# Side chain by side chain: a minibinder for Helicobacter pylori CagY

How do you hold on to a helical surface where grease and charge sit side by side? That is the problem posed by this CagY family CD-EC repeat-containing protein from Helicobacter pylori. Its leucines and valines lie among lysines, arginines and acidic residues, so a binder has to cover nonpolar surface without cutting polar groups off from their partners.

The target sequence, possibly one domain of the full protein: TPEARKLLEEAKESVKAYKDCVSRARNEKEKKECEKLLTPEARKLLEQEVKKSVKAYLDCVSRARNEKEKQECEKLLTPEARKLLENQALDCLKNAKTEAEKKRCVKDLPKDLQKKVLAKESVRVYLDCVSKAKNEAERKECEKLLTPEARKLLEEAKESVKAYKDCV

The starting design, an 83-residue minibinder: SREEYERLKREAVERAAGVMPPEAAELFRRAVEEIIEEARRRGVRPEESAIVLIAAIIYAPYLRSEEEVREFARILRGVVRNQ

Modelled complex:
Amino acid sequence: TPEARKLLEEAKESVKAYKDCVSRARNEKEKKECEKLLTPEARKLLEQEVKKSVKAYLDCVSRARNEKEKQECEKLLTPEARKLLENQALDCLKNAKTEAEKKRCVKDLPKDLQKKVLAKESVRVYLDCVSKAKNEAERKECEKLLTPEARKLLEEAKESVKAYKDCV
Amino acid sequence: SREEYERLKREAVERAAGVMPPEAAELFRRAVEEIIEEARRRGVRPEESAIVLIAAIIYAPYLRSEEEVREFARILRGVVRNQ
Repeated sequence: TPEARKLLEEAKESVKAYKDCVSRARNEKEKKECEKLLTPEARKLLEQEVKKSVKAYLDCVSRARNEKEKQECEKLLTPEARKLLENQALDCLKNAKTEAEKKRCVKDLPKDLQKKVLAKESVRVYLDCVSKAKNEAERKECEKLLTPEARKLLEEAKESVKAYKDCV
Repeated sequence: SREEYERLKREAVERAAGVMPPEAAELFRRAVEEIIEEARRRGVRPEESAIVLIAAIIYAPYLRSEEEVREFARILRGVVRNQ
């Protein structure tokens, strides 16, 4: 109907303004401020776009015959879609009980995202282990849960807060 | 200085909270501040308190609900209390 078309066009303009704002943003705080440009209808439209991007990617991967074709599928992922996949994989890993289940959680992800997700899960398991440790020996045992990638992630984060340590 | 320490702490917390839904972000800010203050009262070394900020930076992008923030906070409180 004419009214429905006007509402849709307004939502599209809102999504466009949001994307332009995000493209100009220099940090995560500025990207968050861009969300003020999203009307409720625009937010729904963006969510639909993200879901379509994820579906297109997964369909593409399922048809891929080799690694090069899988890599081409990554072009179908918007930044928001990559984030959705990452979050879904982390939810999946949080509930996985076996190594086979964990592998299924990440098997369809881009390789860089697989490494990132698994490293973050390793850090989570490590921190949970430390939170239950009663002495230094038990805390040391928890370090066995850190993959090399997780250790790298922790070291990078330490560099981010080194100014904090220098102030104390 | 104390001023610089408080600014860096606020900046790290706001950086982390900025990627969350509003309701989760508010709970996150409150939880992290309370955990750091508890660490100070317990005499936890500055290096151990920095772990809270490190964890916040790593996990903020993955905390999407108040429930997830509460679970994360519970883990961090345990880390602080076992020091």

All structures and outcomes here are a structural model's predictions, plausible but unchecked by experiment. Each variant makes one mutation in the binder and is compared with the reference, the best design up to that point.

## Val79 to Leu

Q: What happens when Val79, on the binder's fourth helix, grows into leucine?

A: Predicted binding is about the same. Valine packs against the target's Val130 and Ser131, and leucine also reaches Leu127. But the binder's Ile75 loses its own contact with Leu127, so this may be just a handover. A new hydrogen bond from binder Tyr5 to target Tyr164 does not tip the balance, and Val79 stays.

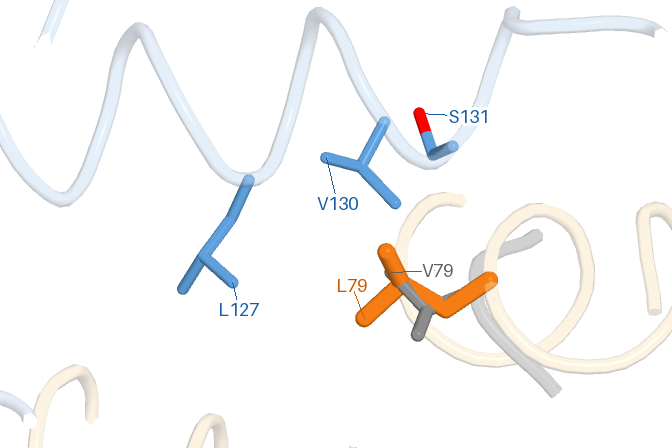
Val79 to Leu beside Leu127, Val130 and Ser131, with the old side chain gray, the new one orange and target residues blue. Dashes in these pictures mark polar contacts in a single prediction; only those that persist from model to model count as bonds in the text.

## Val79 to Met

Q: How does methionine fare at the same position?

A: It weakens predicted binding. Where valine rested on the target's Val130 and Ser131, the model no longer places the binder reliably. Methionine is nonpolar too, but its long, flexible chain may fit less well than a branched one. Valine is kept.

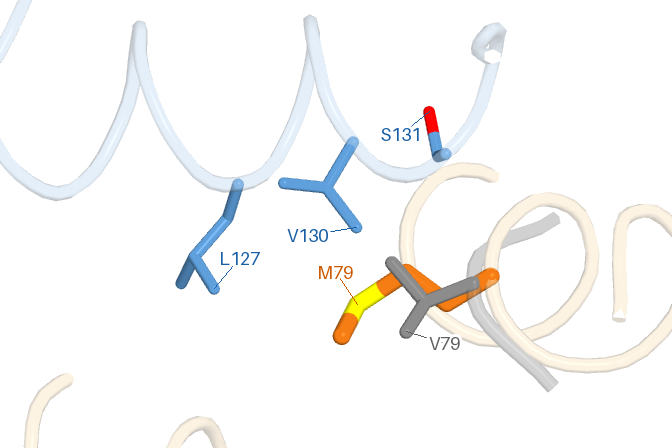
Val79 to Met, with target Leu127, Val130 and Ser131.

## Val79 to Ile

Q: And if Val79 becomes isoleucine?

A: Predicted binding holds level. Like leucine, isoleucine adds the target's Leu127 to the contacts with Val130 and Ser131. This spot seems to accept branched aliphatic side chains without rewarding extra size, and the reference stands.

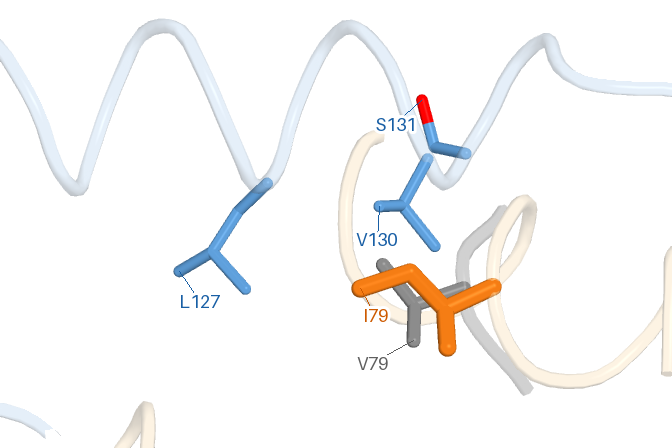
Val79 to Ile, with target Leu127, Val130 and Ser131.

## Tyr5 to Val

Q: What if Tyr5, early in the binder's first helix, becomes valine?

A: Predicted binding is weaker. Tyrosine packs against the target's Tyr164, whereas the valine variant has no dependable docking arrangement. Valine is probably too short to bridge the gap, and it is not adopted.

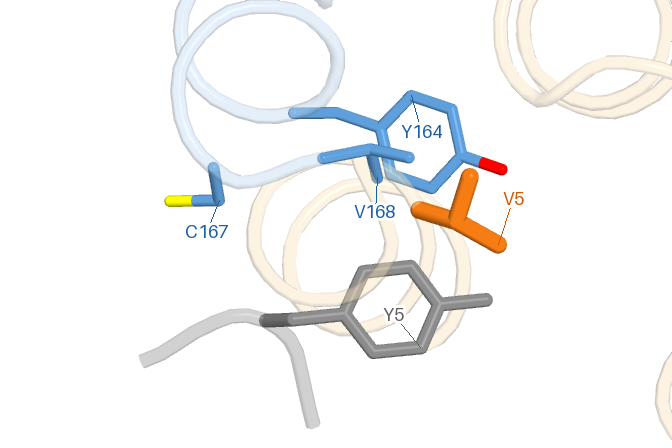
Tyr5 to Val, laid onto the earlier design's pose, with target Tyr164, Cys167 and Val168.

## Ile75 to Thr

Q: What comes of swapping Ile75, on the fourth helix, for polar threonine?

A: Predicted binding hardly changes. Isoleucine lies against the target's Leu127 and Ser131, while threonine finds no lasting partner. The binder shifts, bringing its Ala55 onto Leu127 and breaking the hydrogen bond from its Asn82 to the backbone of target Ala133. The new packing may offset the losses. Ile75 remains.

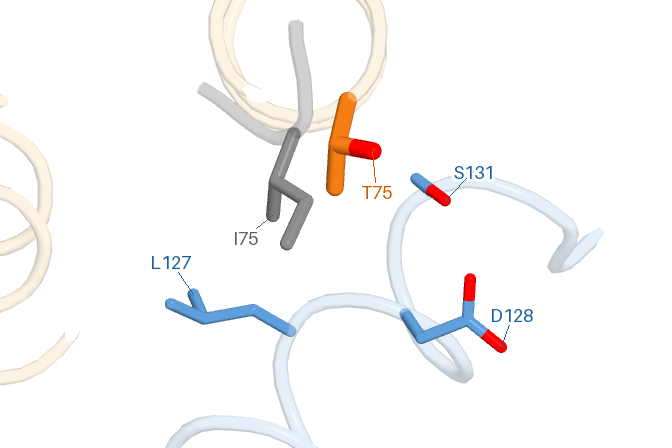
Ile75 to Thr, with target Leu127, Asp128 and Ser131.

## Tyr5 to Trp

Q: What does the larger ring of tryptophan do at position 5?

A: It leaves predicted binding about where it was. Tryptophan packs on the target's Tyr164 as tyrosine does, and the added aromatic surface finds no new partner. The reference is unchanged.

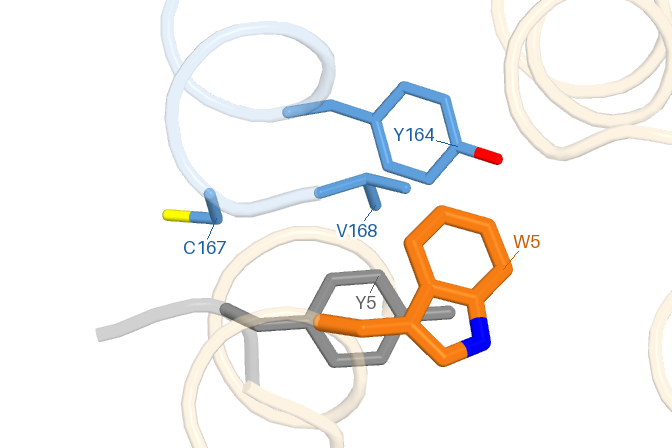
Tyr5 to Trp, with target Tyr164, Cys167 and Val168.

## Ile57 to Leu

Q: Does it matter if Ile57, on the binder's third helix, becomes its isomer leucine?

A: Predicted binding is essentially unchanged. Neither side chain touches the target consistently, so moving the branch point has little to act on. Isoleucine stays.

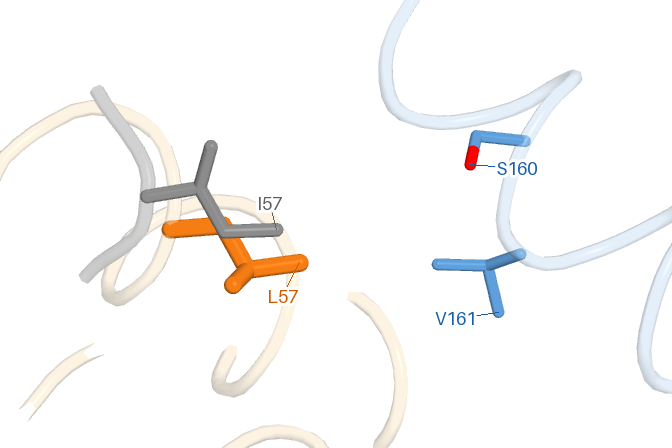
Ile57 to Leu, with target Ser160 and Val161.

## Tyr59 to Lys

Q: How does the design respond when Tyr59, also on the third helix, becomes lysine?

A: Weaker binding is predicted. Tyrosine packs along the target's Arg124 and hydrogen bonds to its backbone; with lysine, the binder's placement becomes uncertain. Losing the ring and bringing a positive charge toward an arginine could both contribute. Tyr59 is retained.

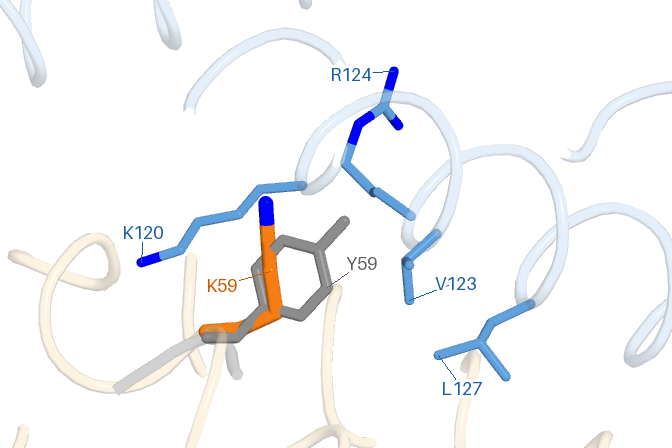
Tyr59 to Lys, with target Lys120, Val123, Arg124 and Leu127.

## Gly18 to Met

Q: What follows from giving Gly18, in the first helix, a methionine side chain?

A: There is no real change in predicted binding. Glycine only grazes the target's Lys32. Methionine packs against Lys29, and its backbone hydrogen bonds to Lys32. Contacts with such flexible lysines may be worth little, and glycine is kept.

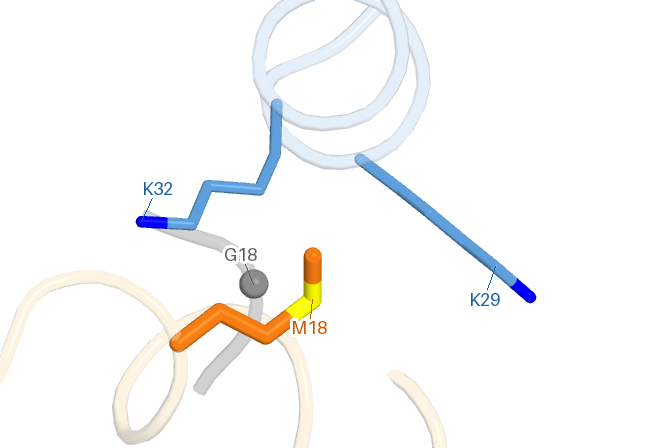
Gly18 to Met, with target Lys29 and Lys32.

## Tyr5 to Arg

Q: What about a charged residue, arginine, in place of Tyr5?

A: Predicted binding is much stronger. Arginine keeps tyrosine's packing on the target's Tyr164, extends it to Cys167, and hydrogen bonds to the backbone of Cys167 and Val168. Nearby, binder Ser1 forms a backbone-to-backbone hydrogen bond with Val168, while binder Lys9 and Ala50 settle on target Tyr164 and Lys165 respectively.

Arginine has a long stem for packing and a tip that can donate hydrogen bonds to exposed carbonyls where a helix ends. That combination probably explains why it achieves what valine and tryptophan do not. This variant becomes the reference.

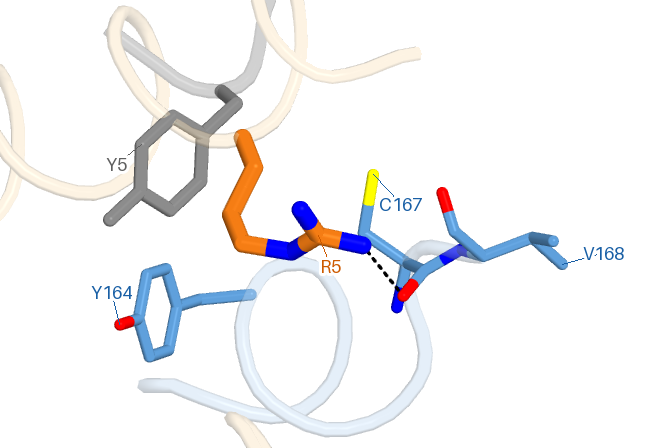
Tyr5 to Arg, with target Tyr164, Cys167 and Val168.

## Ile54 to Arg

Q: What does arginine do in place of Ile54, on the third helix?

A: Predicted binding is far weaker. Isoleucine nestles among the target's Ala157, Lys158 and Val161, and the arginine variant yields no convincing complex. A bulky charged group likely suits neither this largely nonpolar patch nor the neighboring lysine. Ile54 stays.

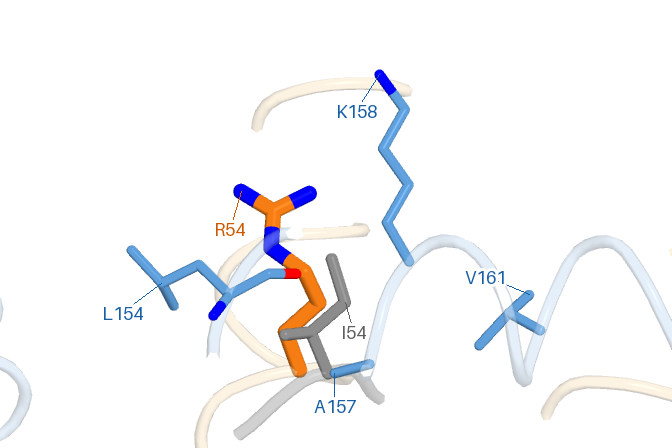
Ile54 to Arg, with target Leu154, Ala157, Lys158 and Val161.

## Pro46 to Arg

Q: And arginine for Pro46, near the start of that helix?

A: This sharply weakens predicted binding. Proline merely brushes the target's Tyr164 and Lys165, yet with arginine the model cannot settle on a pose. Such light contacts do not explain the loss. Proline may help shape the helix start, or arginine may repel Lys165. The mutation is dropped.

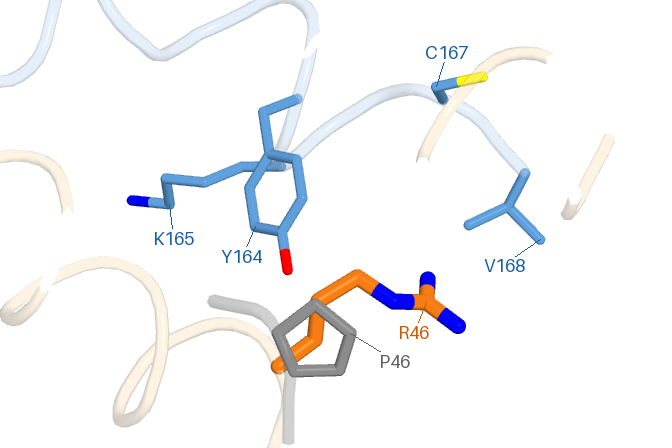
Pro46 to Arg, with target Tyr164, Lys165, Cys167 and Val168.

## Ile51 to Leu

Q: What is the effect of turning Ile51, on the third helix, into leucine?

A: Predicted binding weakens. Both residues pack on the target's Leu127, and binder Ala55 now joins in. Elsewhere, though, the hydrogen bonds from Ser1 to target Val168 and from Arg5 to target Cys167 disappear, as does Ala50's packing on target Lys165. Binder Glu48 also approaches the like-charged target Glu136. The different branching seems to nudge the wider interface, so Ile51 is kept.

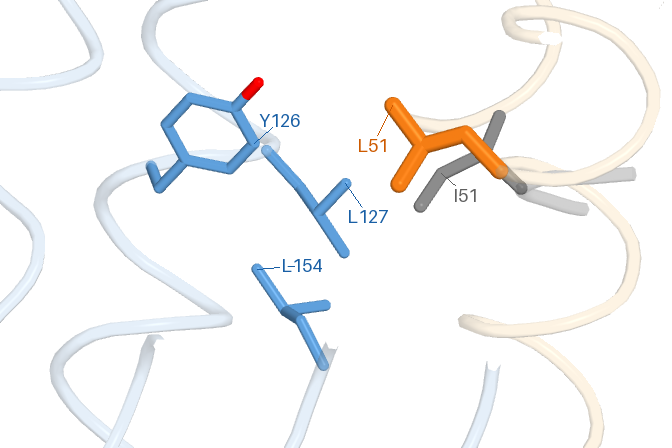
Ile51 to Leu, with target Tyr126, Leu127 and Leu154.

## Asn82 to Phe

Q: How does phenylalanine fare in place of Asn82, at the end of the fourth helix?

A: Much weaker binding is predicted. In the reference, asparagine hydrogen bonds to the backbone of the target's Val130, Ser131 and Ala133, and its own backbone bonds to Arg139. Phenylalanine packs on Ala133, Lys134 and Arg139 but makes none of those bonds. A ring apparently cannot replace an amide that satisfies exposed backbone. Asn82 remains.

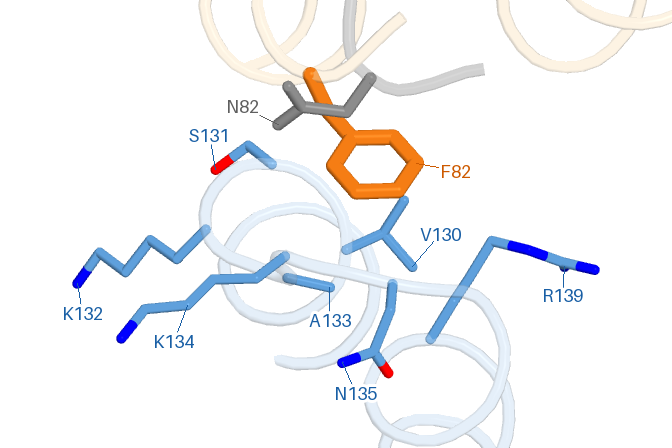
Asn82 to Phe, with target Val130, Ser131, Ala133, Lys134 and Arg139.

## Tyr62 to Asn

Q: What happens when Tyr62, late in the third helix, becomes asparagine?

A: Predicted binding is stronger. Tyrosine hydrogen bonds to the target's Glu86 and packs against Glu86, Leu90 and Lys120. Asparagine retains the Glu86 bond and the Leu90 packing, and adds hydrogen bonds to Asn87 and Lys120. The backbone of binder Ile58 now bonds to Lys120 too. A compact amide that both donates and accepts seems better matched to this polar cluster. Asn62 joins Arg5 in the reference.

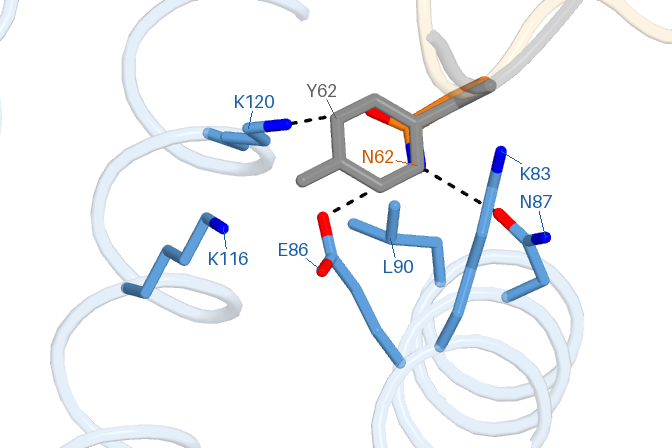
Tyr62 to Asn, with target Glu86, Asn87, Leu90 and Lys120.

## Ala12 to Ile

Q: What if Ala12, on the first helix, is enlarged to isoleucine?

A: The mutation strengthens predicted binding. Alanine scarcely reaches the target's Val161, while isoleucine packs against it, probably filling a nonpolar gap. Binder Ile57 also comes to rest on target Ser160, and binder Arg74 forms a salt bridge with target Asp128. Ile12 is carried into the reference.

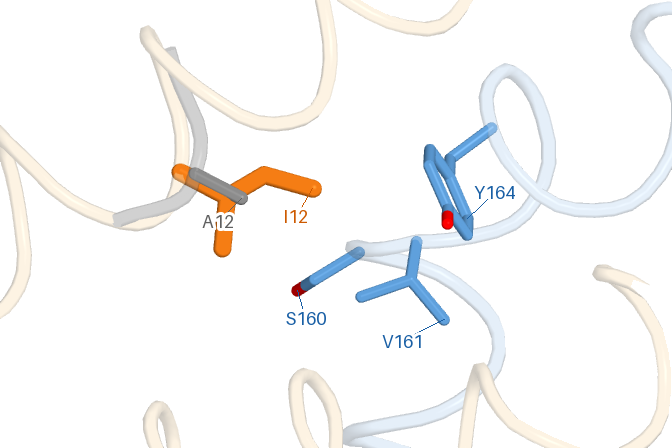
Ala12 to Ile, with target Ser160, Val161 and Tyr164.

## Ile51 to Val

Q: How does the smaller valine do in place of Ile51?

A: Predicted binding is about equal, although isoleucine's packing on the target's Leu127 fades to a light touch. Valine shares isoleucine's branch next to the backbone, which leucine lacks, so shape may matter more here than contact area. Ile51 stays.

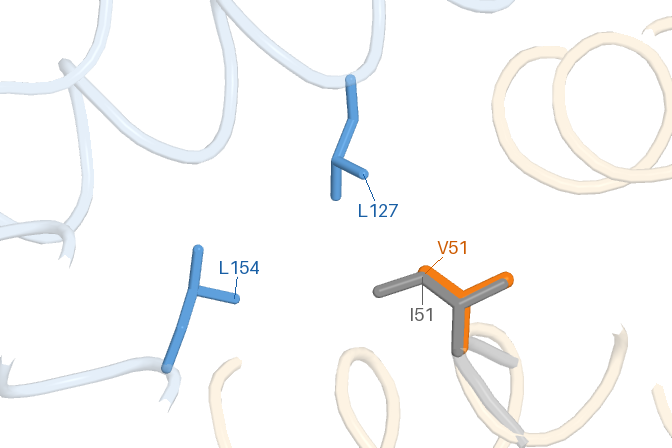
Ile51 to Val, with target Leu127 and Leu154.

## Ile57 to Val

Q: What does trimming Ile57 to valine change?

A: Little, as far as predicted binding goes. Isoleucine now packs on the target's Ser160, and valine touches both Ser160 and Ala157. Together with the leucine variant, this suggests a position tolerant of aliphatic swaps. The reference stands.

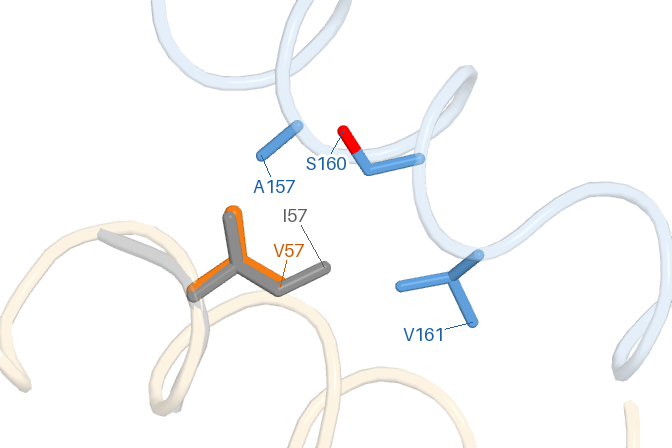
Ile57 to Val, with target Ala157, Ser160 and Val161.

## The final design

The best design combines Tyr5 to Arg, Tyr62 to Asn and Ala12 to Ile. Its predicted binding is much stronger than the starting design's, and the model is confident in its interface.

Its sequence: SREERERLKREIVERAAGVMPPEAAELFRRAVEEIIEEARRRGVRPEESAIVLIAAIIYAPNLRSEEEVREFARILRGVVRNQ

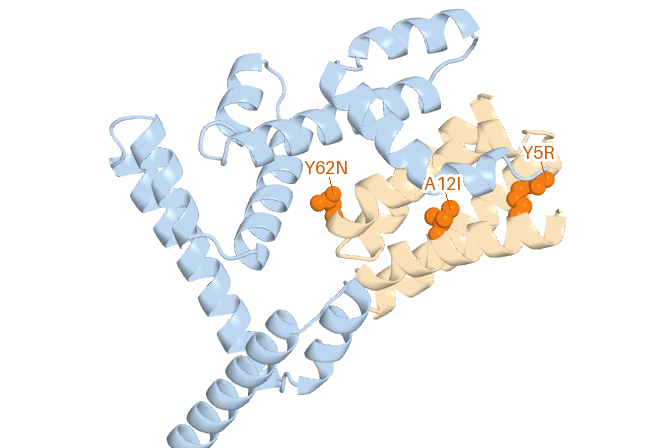
The whole final complex, with the target pale blue, the binder pale orange and side chains that differ from the start as orange spheres.

## What this target wants from a binder

The predictions favor a nonpolar center with well-placed hydrogen bonds around it. In the center, binder Ile54 and Ile12 cover target Val161, and Ile58 lies against target Leu153, Leu154 and Ala157. Binder positions 51 and 79, by target Leu127, suit branched aliphatic residues: isoleucine or valine at 51, and either of those or leucine at 79. Binder Tyr59 supplies a ring and a hydrogen bond at target Arg124.

Around this, the favored side chains are a long donor, arginine, at position 5 for the target's backbone near Cys167, and compact amides at 62 and 82. Asn62 serves target Glu86, Asn87 and Lys120, while Asn82 serves the backbone around target Ser131. Salt bridges link binder Arg64 to target Asp91 and binder Arg74 to target Asp128, though no variant tests them directly.

The predictions argue against arginine at binder positions 46 and 54, lysine at 59, phenylalanine at 82, valine at 5, leucine at 51 and methionine at 79. Extra contact alone, as at positions 18 and 79, brings no predicted gain. The model favors side chains that fill a nonpolar gap or give the target's polar groups a partner.